Student: The target is a glycosyltransferase 2-like domain-containing protein from Bacteria candidate phyla.

Target sequence: MVRYSDSDSKIGLVSPKIYFAKGYEFYKKRYQKSDLGKIIWYAGGLVDWKNMYATHRGVDEVDYGQYARSCDTEFATGCCLLIKKKVIDTVGLFDRNYFLYFEDLDLSIRSKNMGFKVKYYPEVYLWHKNAASSDKPGSKIQVYYQTRNRLYFGYKYATLSTKKSLFLDSLRLLKKGNPYTSGVIDYYLGRMKEGNL

Starting antibody Fv, with each chain numbered sequentially: VH: QVQLVQSGAEVKKPGSSVKVSCKASGGTFSESIISWVRQAPGQGLEWMGGIFVMVGVANYAQKFQGRVTITADESTSTAYMELSSLRSEDTAVYYCARRLLSSPLGLDIWGQGTMVTVSS VL: DIQMTQSPSTLSASVGDRVTITCRASRDIRDLLAWYQQKPGKAPKLLIYLADILQSGVPSRFSGSGSGTEFTLTISSLQPDDFATYYCQQTLYQGEFTFGGGTKVEIK

Co-folded model of the target and the binder:
Amino acid sequence: MVRYSDSDSKIGLVSPKIYFAKGYEFYKKRYQKSDLGKIIWYAGGLVDWKNMYATHRGVDEVDYGQYARSCDTEFATGCCLLIKKKVIDTVGLFDRNYFLYFEDLDLSIRSKNMGFKVKYYPEVYLWHKNAASSDKPGSKIQVYYQTRNRLYFGYKYATLSTKKSLFLDSLRLLKKGNPYTSGVIDYYLGRMKEGNL
Amino acid sequence: QVQLVQSGAEVKKPGSSVKVSCKASGGTFSESIISWVRQAPGQGLEWMGGIFVMVGVANYAQKFQGRVTITADESTSTAYMELSSLRSEDTAVYYCARRLLSSPLGLDIWGQGTMVTVSS
Amino acid sequence: DIQMTQSPSTLSASVGDRVTITCRASRDIRDLLAWYQQKPGKAPKLLIYLADILQSGVPSRFSGSGSGTEFTLTISSLQPDDFATYYCQQTLYQGEFTFGGGTKVEIK
């Protein structure tokens, strides 16, 4: 990744292809045993600018070479992230208000707004072991921080029309019960950083 | 027309408590955060805390944690701020101010302020 | 927490002068900044939100600019009614240190 980033002075952030480590897939029964170790966790970042959330391109897919080419990407993942010093000097580090989730997305957006490129580089790859119960899809921790931080991120970057949609969605989430409810309350009250569940 | 009307000036002894009311008119009370901001004579604005009216949950500045209680009564459209263990340094004008949940406008409506004087 | 720093703390000016007040955020707040005017003995009044949008009823001689960490409030031609103290506020979230320290605009 370092030599790749040196090839273009405008490349500011780079992330590799990342697979699930064997046995860490979100769906344990979806795959044949021969596919394990080839299940994609990250092959580029995607942003839904209408709903203000992020996903990983290729997540849960078996890799058969479909994401083998380097490209621009909407965000580089904090799981494995090369950050050029010039990016830090220009836009700073992660916003601590997120604590968990969205902080890498925010850094990528700030970097791109200053003219840096954000790249997916699949010639480097690694295997990711998710943190224990806190990284499971739908966990209390994941739902709480994604709910709160989506509102924070959304009000920071969304158009006025999307901000209105986020407000209406926040009222729905407020009624959905914890941890959704806590996430919404903590956003509006400014209870950022490490929050309460 | 939306207004916030606060209770009148108070003179208090050190060690006592004060409770300031903030009555909203013109709608939208439930869809608001009511913030409390104080200003000592000749000083700037100091955020004390706020309440998410719809859910009745408050957040407080660390400086006031343990001494301030902020509440809201939706049936009367009134928010309250109670500050306990008063000191002479608490002599200030206390404002309530509104932020709508639907808008990143900041504090678009302010109460007239309540002077609280702490003297022996 | 986001720290807001205003400069100058005091400014002397004459009627008709162009006045510029600066507010700096310790972190990128995009355009999520409000400006308030406060006259002696009165509550603050919202002038500008989203860094550059005038609140209804605010005279067009007021303008705001900036994004990220550096913001300005400008009065293009100072009027007698404009001698007041001005505060900036970050509106990204509520918290301690949300307000700048204020800038008092005095008659020269």

Tutor: Every structure and binding outcome here is a computational prediction, not a measurement.

Student: The first variant has S to L at heavy-chain position 102 and R to Y at light-chain position 30. Does it gain or lose affinity?

Tutor: It is predicted to lose a great deal. Heavy-chain L102 meets target F167, as serine did. Light-chain Y30 still lies against target K156 and Y157, but lacks arginine's hydrogen bond to the K156 backbone. Heavy-chain N59 also loses its bond to target R191. Either edit could be responsible, and the starting design remains the baseline.

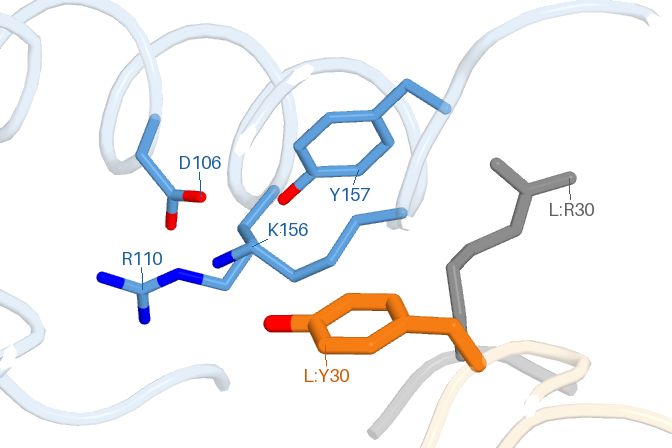
Light-chain R to Y at position 30 near target K156 and Y157, with the old side chain gray, the new one orange and target residues blue. These views use one predicted model apiece and draw its polar contacts as dashes; the discussion ignores those that don't recur across predictions.

Student: Is binding diminished by M to V at heavy-chain position 54?

Tutor: Yes, in the prediction. This CDR-H2 methionine rests against target L171. The shorter valine apparently cannot reach that far, and only grazes target L174.

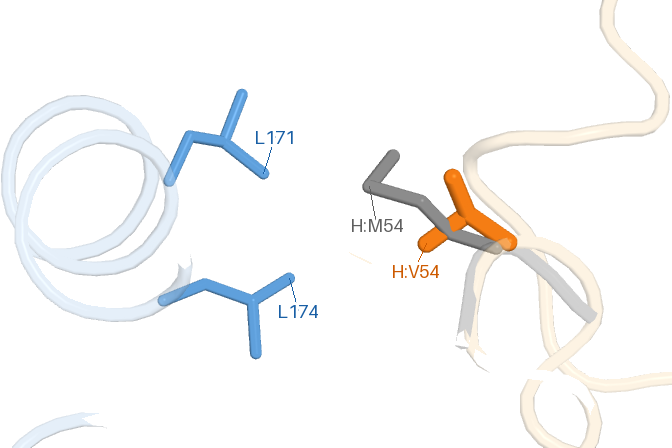
Heavy-chain M to V at position 54, with target L171 and L174.

Student: After F to Y at heavy-chain position 52, does the antibody bind more or less avidly?

Tutor: Far less avidly, the prediction suggests, and it has no reliable placement on the target. Heavy-chain F52 nestles among target L174, I185, Y188 and L189. Tyrosine adds only a hydroxyl, so I infer that this greasy patch has no room or no partner for it.

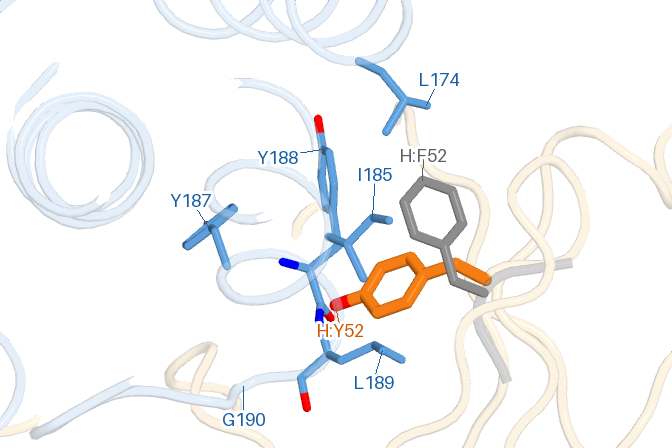
Heavy-chain F to Y at position 52, laid onto the baseline pose, with target L174, I185, Y188 and L189.

Student: Take heavy-chain V to W at position 57, N to Q at 59 and L to M at 101, with light-chain Y to F at 93. Is affinity gained or lost?

Tutor: Predicted affinity falls steeply, with no dependable pose. In the baseline, heavy-chain V57 touches target I185 and L189, N59 hydrogen-bonds to target R191 and the L189 backbone, and L101 meets target F167 and Y188. Light-chain Y93 touches target N97, G190 and M192. Tryptophan may crowd the site, but no edit can be singled out.

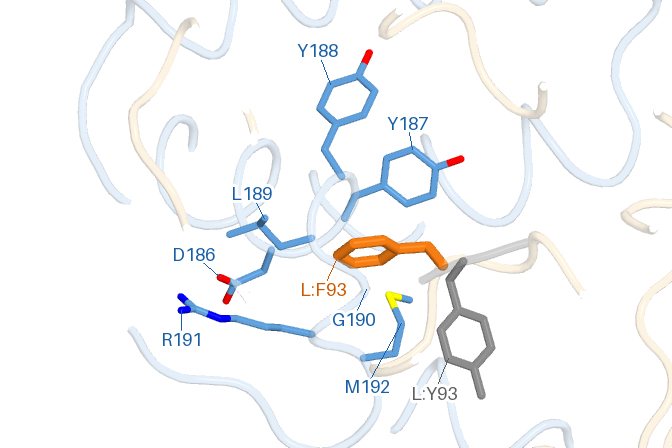
Light-chain Y to F at position 93, laid onto the baseline pose, with the target stretch from D186 to M192.

Student: Do R to P at heavy-chain position 99 and L to G at light-chain position 92 diminish binding?

Tutor: Yes, greatly in the model, which leaves the pose uncertain. Heavy-chain R99 only brushed target Y188, but proline could distort CDR-H3. Glycine removes the light-chain leucine that lay against target Y152 and K156. Either could be costly.

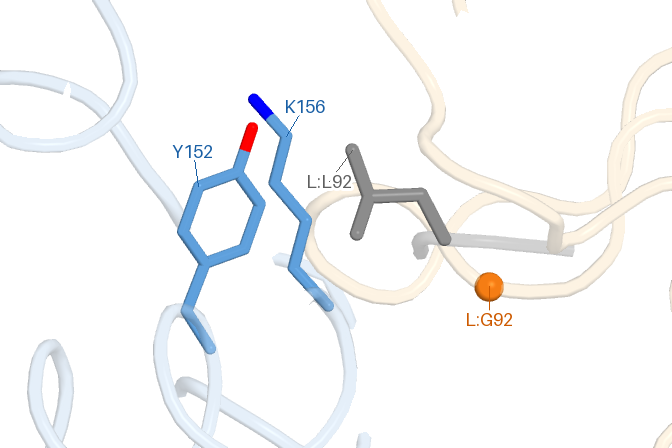
Light-chain L to G at position 92, laid onto the baseline pose, with target Y152 and K156.

Student: Consider heavy-chain N to R at position 59 and S to V at 102, plus light-chain L to D at 32 and L to V at 92. Is binding more or less avid?

Tutor: Much less avid, by prediction, and no clear pose emerges. The new heavy-chain arginine replaces a hydrogen-bond partner of target R191 with a like charge, while position 102 changes beside target F167. In the light chain, aspartate replaces a leucine skimming target Y155 and K156, and valine shortens the one against target Y152 and K156. Their effects cannot be separated.

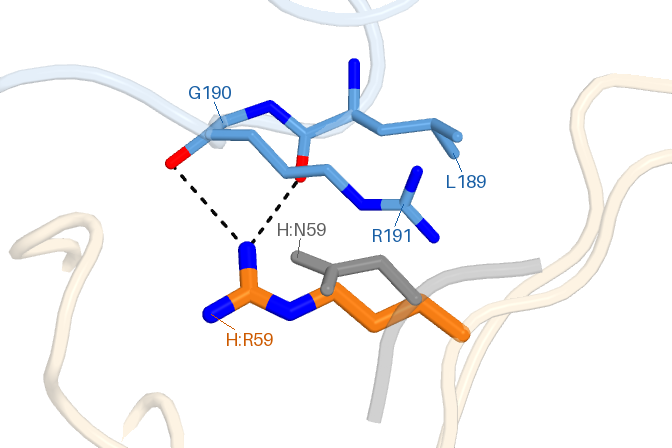
Heavy-chain N to R at position 59, with target L189, G190 and R191.

Student: Does M to G at heavy-chain position 54 gain or lose affinity?

Tutor: It loses predicted affinity. The contact with target L171 goes, glycine makes no lasting replacement, and heavy-chain N59 releases target R191. Together with valine, this suggests that methionine's reach is useful in this baseline.

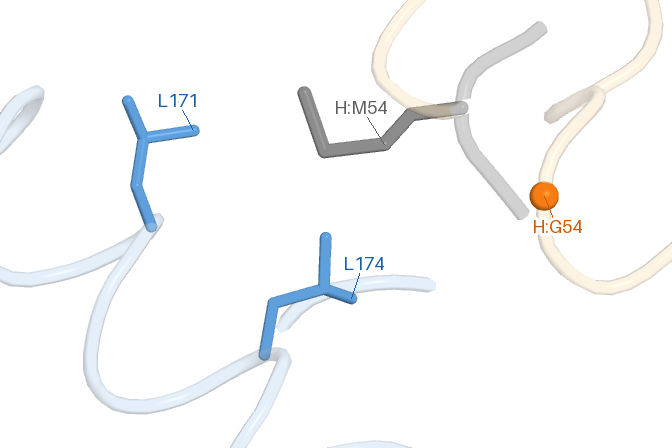
Heavy-chain M to G at position 54, with target L171 and L174.

Student: Is binding diminished with heavy-chain G to F at position 50 and V to L at 55?

Tutor: Yes, sharply in the prediction, with no trustworthy pose. Heavy-chain G50 sat just within reach of target L189, and V55 lay against target L174 and I185. Both edits add bulk, so crowding is plausible, though I cannot say at which position.

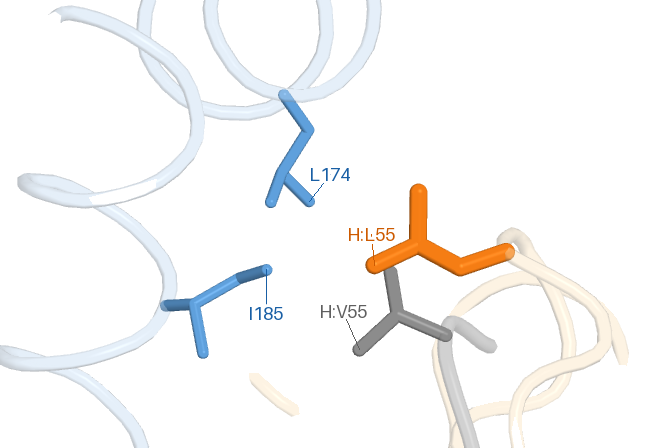
Heavy-chain V to L at position 55, with target L174 and I185.

Student: After V to A at heavy-chain position 57 and G to A at light-chain position 95, is binding more or less avid?

Tutor: More avid, the model indicates, so this becomes the baseline. Heavy-chain A57 only skims target I185 and L189, where valine packed, and light-chain position 95 has no persistent contact before or after. Light-chain Q94 now meets target L189, but heavy-chain N59 loses target R191, and light-chain R30 comes near the like-charged target K163. These contacts do not readily explain the gain.

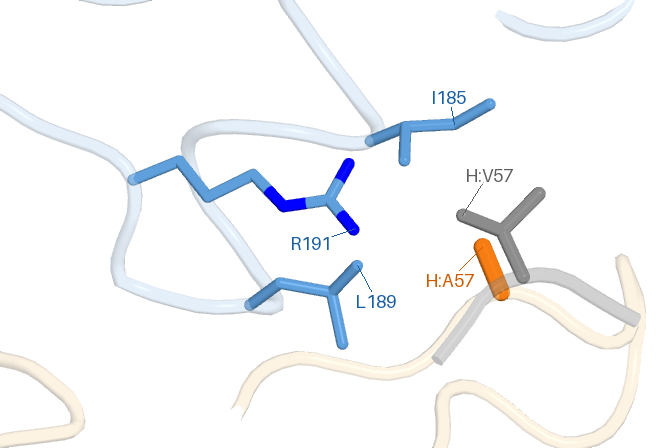
Heavy-chain V to A at position 57, with target I185, L189 and R191.

Student: Does R to N at light-chain position 30 gain or lose affinity?

Tutor: It gains predicted affinity and is carried forward. This CDR-L1 asparagine gives up arginine's hydrogen bond to the target Y157 backbone, but keeps the one to the K156 backbone and still packs against both residues. The like-charge pairing with target K163 disappears, and light-chain D28 forms a salt bridge with target K156. A neutral hydrogen-bond donor probably suits this lysine-rich edge better.

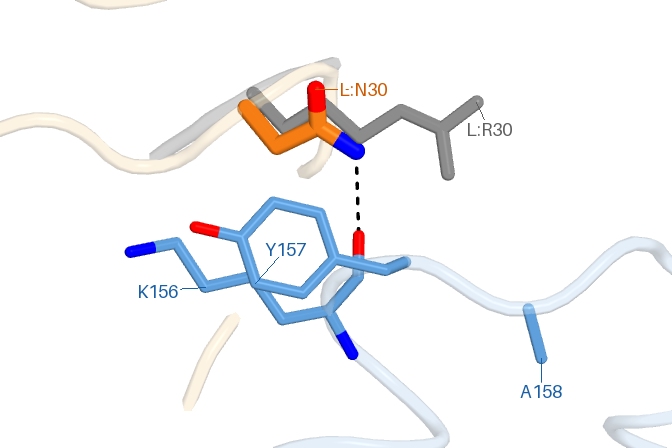
Light-chain R to N at position 30, with target K156, Y157 and A158.

Student: Is binding diminished by N to V at that same light-chain position?

Tutor: Yes, computed binding is weaker. Valine keeps the packing against target K156 and Y157, but its side chain cannot hydrogen-bond. The link to the K156 backbone goes, as do light-chain D28's salt bridge and hydrogen bond with that lysine. Packing alone seems a poor substitute.

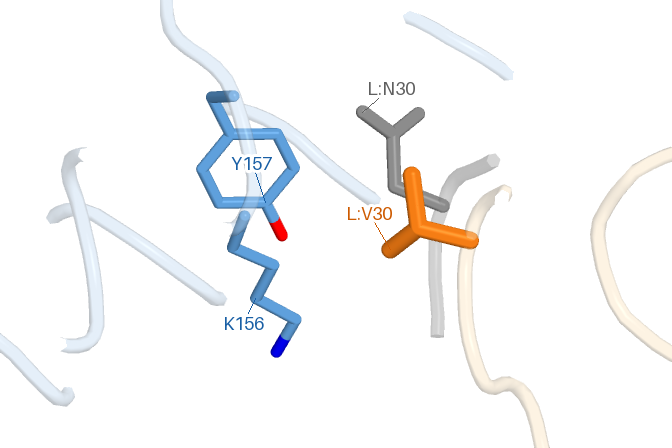
Light-chain N to V at position 30, with target K156 and Y157.

Student: Take heavy-chain G to R at position 106, with light-chain Y to Q at 93, Q to L at 94 and E to P at 96. Is binding more or less avid?

Tutor: More avid in the prediction, making this the new baseline. In CDR-L3, Q93 keeps tyrosine's hydrogen bond to target N97 without its packing on N97 and Y152. Light-chain L94 trades a hydrogen bond to the target Y188 backbone for packing against Y187 and Y188. Heavy-chain R106 and light-chain P96, like their predecessors, make no sustained contact.

Meanwhile, heavy-chain R99 and L101 gain hydrogen bonds with target Y188, and P104 packs against it, while heavy-chain M54 and V55 let go of target L171 and L174. Closer engagement of Y188 may explain the gain, but the edits share the credit.

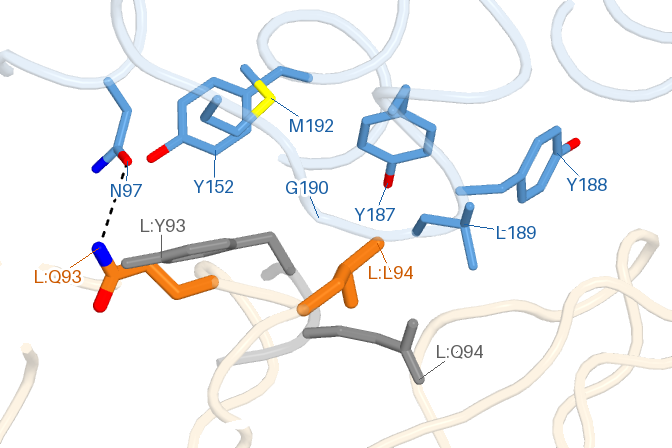
Light-chain Q to L at position 94 and Y to Q at 93, with target N97, Y152, Y187 and Y188.

Student: Is affinity gained or lost with light-chain N to D at position 30, Q to H at 93, L to Q at 94 and A to G at 95?

Tutor: The predicted loss is large. Light-chain H93 actually adds packing on target N97 and Y152 and a hydrogen bond to Y152. But D30 loses the bond to the target K156 backbone and the contact with Y157, Q94 touches target Y187 without Y188, and G95 retains little of alanine's contact with target G190. Any of these losses could matter.

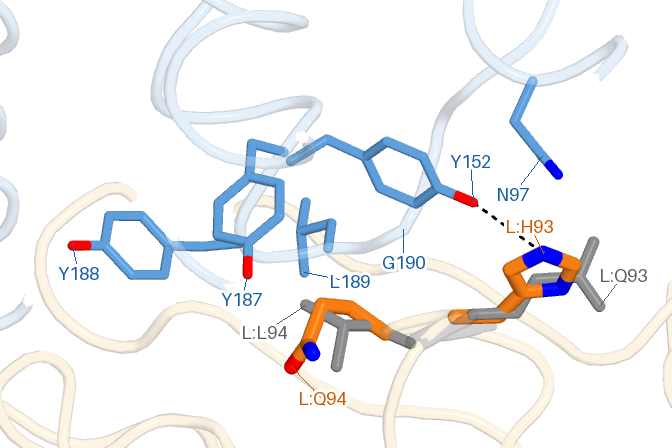
Light-chain L to Q at position 94 and Q to H at 93, with target N97, Y152, Y187 and Y188.

Student: Do light-chain L to F at position 32, Q to Y at 93, L to P at 94 and A to G at 95 diminish binding?

Tutor: Yes, severely in the model, and the pose is unresolved. The replaced residues touched target Y155 and K156, N97, Y187 and Y188, and G190, respectively. Proline beside glycine may reshape CDR-L3, but that is only one possible cause.

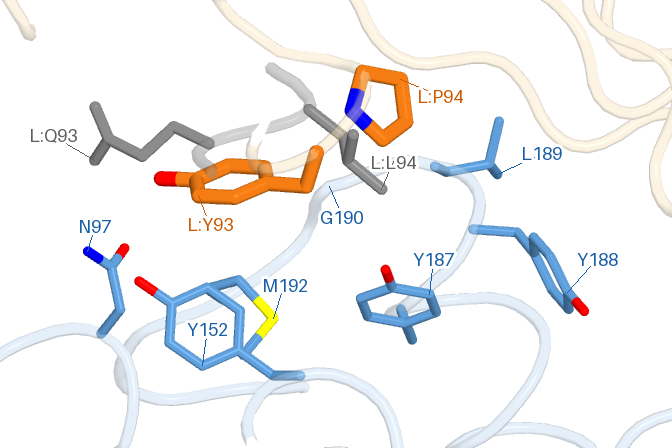
Light-chain L to P at position 94 and Q to Y at 93, laid onto the baseline pose, with target N97, Y187 and Y188.

Student: After L to F at light-chain position 94 alone, is binding more or less avid?

Tutor: Far less avid, computationally. Phenylalanine leaves target Y187 and Y188 for N97, M192 and K193. Light-chain A95 gains a backbone hydrogen bond with target G190, but light-chain L50 loses target K163. The ring seems not to fit where leucine does, so being hydrophobic is not enough.

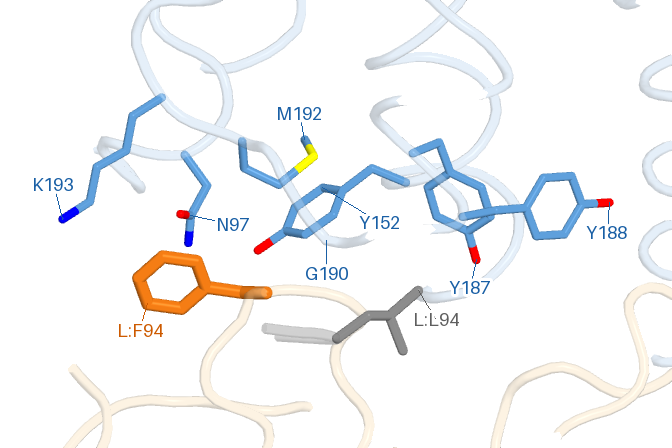
Light-chain L to F at position 94, with target N97, Y187, Y188, M192 and K193.

Student: Does Q to W at light-chain position 93 gain or lose affinity?

Tutor: It loses heavily in the prediction. Tryptophan lies against target Y152 and K156, abandoning the hydrogen bond to N97. Light-chain L94 also loses target Y187, and light-chain L50 loses target K163. Despite a few new contacts elsewhere, the large ring appears to unsettle the fit.

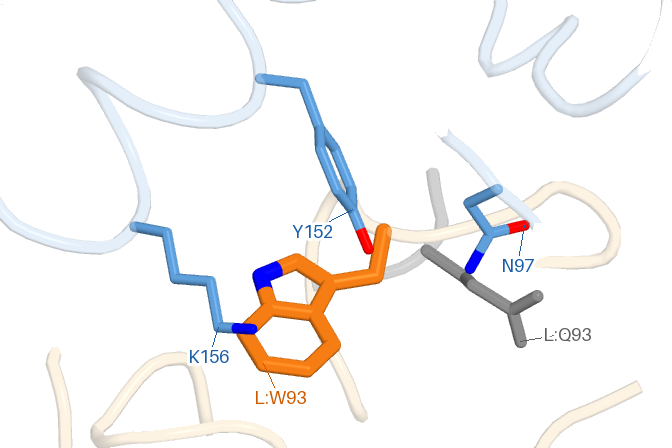
Light-chain Q to W at position 93, with target N97, Y152 and K156.

Student: Is binding diminished by P to F at heavy-chain position 104?

Tutor: No, predicted binding is about the same, and the baseline stays. Phenylalanine keeps proline's contact with target Y155 and exchanges Y188 for L160, K163 and K164. Heavy-chain L101 loses its backbone hydrogen bond to target Y188. The gains and losses seem to balance.

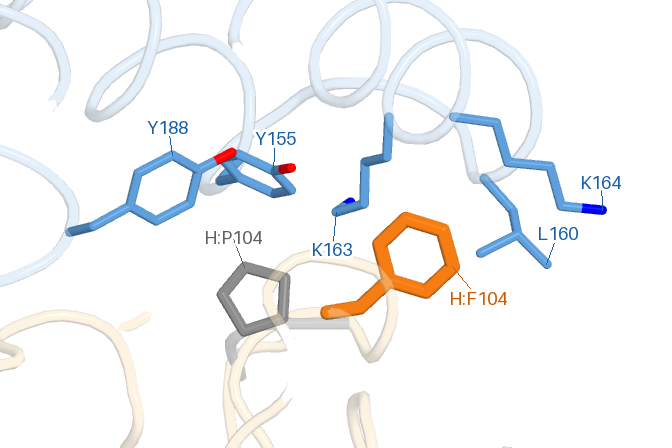
Heavy-chain P to F at position 104, with target Y155, L160, K163, K164 and Y188.

Student: Which design is best overall?

Tutor: The current baseline, which is predicted to bind far better than the start, with a confidently modelled interface. It carries heavy-chain V to A at position 57 and G to R at 106. Its light chain has R to N at 30, Y to Q at 93, Q to L at 94, G to A at 95 and E to P at 96.

Its sequence is: VH: QVQLVQSGAEVKKPGSSVKVSCKASGGTFSESIISWVRQAPGQGLEWMGGIFVMVGAANYAQKFQGRVTITADESTSTAYMELSSLRSEDTAVYYCARRLLSSPLRLDIWGQGTMVTVSS VL: DIQMTQSPSTLSASVGDRVTITCRASRDINDLLAWYQQKPGKAPKLLIYLADILQSGVPSRFSGSGSGTEFTLTISSLQPDDFATYYCQQTLQLAPFTFGGGTKVEIK

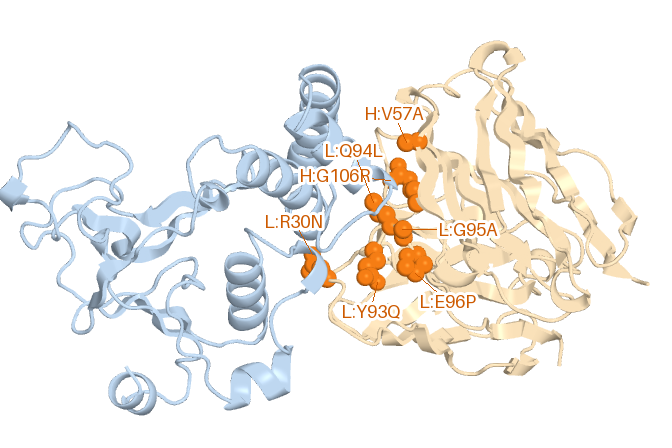
The whole final complex, with the target pale blue, the antibody pale orange and side chains that differ from the start as orange spheres.

Student: So what does this target want from a binder?

Tutor: The predictions favor well-fitted nonpolar side chains around target Y188. Heavy-chain I33, F52, L101 and P104 surround it along with light-chain L94, while heavy-chain R99 and N59 hydrogen-bond to the target backbone at Y188 and L189. Nearby, light-chain L32 and L92 cover target Y152, Y155 and K156.

At the polar contacts, they favor neutral amides: light-chain N30 for the target K156 backbone and light-chain Q93 for target N97. Heavy-chain position 104 accepts either proline or phenylalanine.

They disfavor a hydroxyl on heavy-chain F52, positive charge or valine at light-chain position 30, tryptophan at light-chain 93 and phenylalanine at light-chain 94. Shortening heavy-chain M54 is also unfavorable in the starting design, although its contact with target L171 is absent from the final one.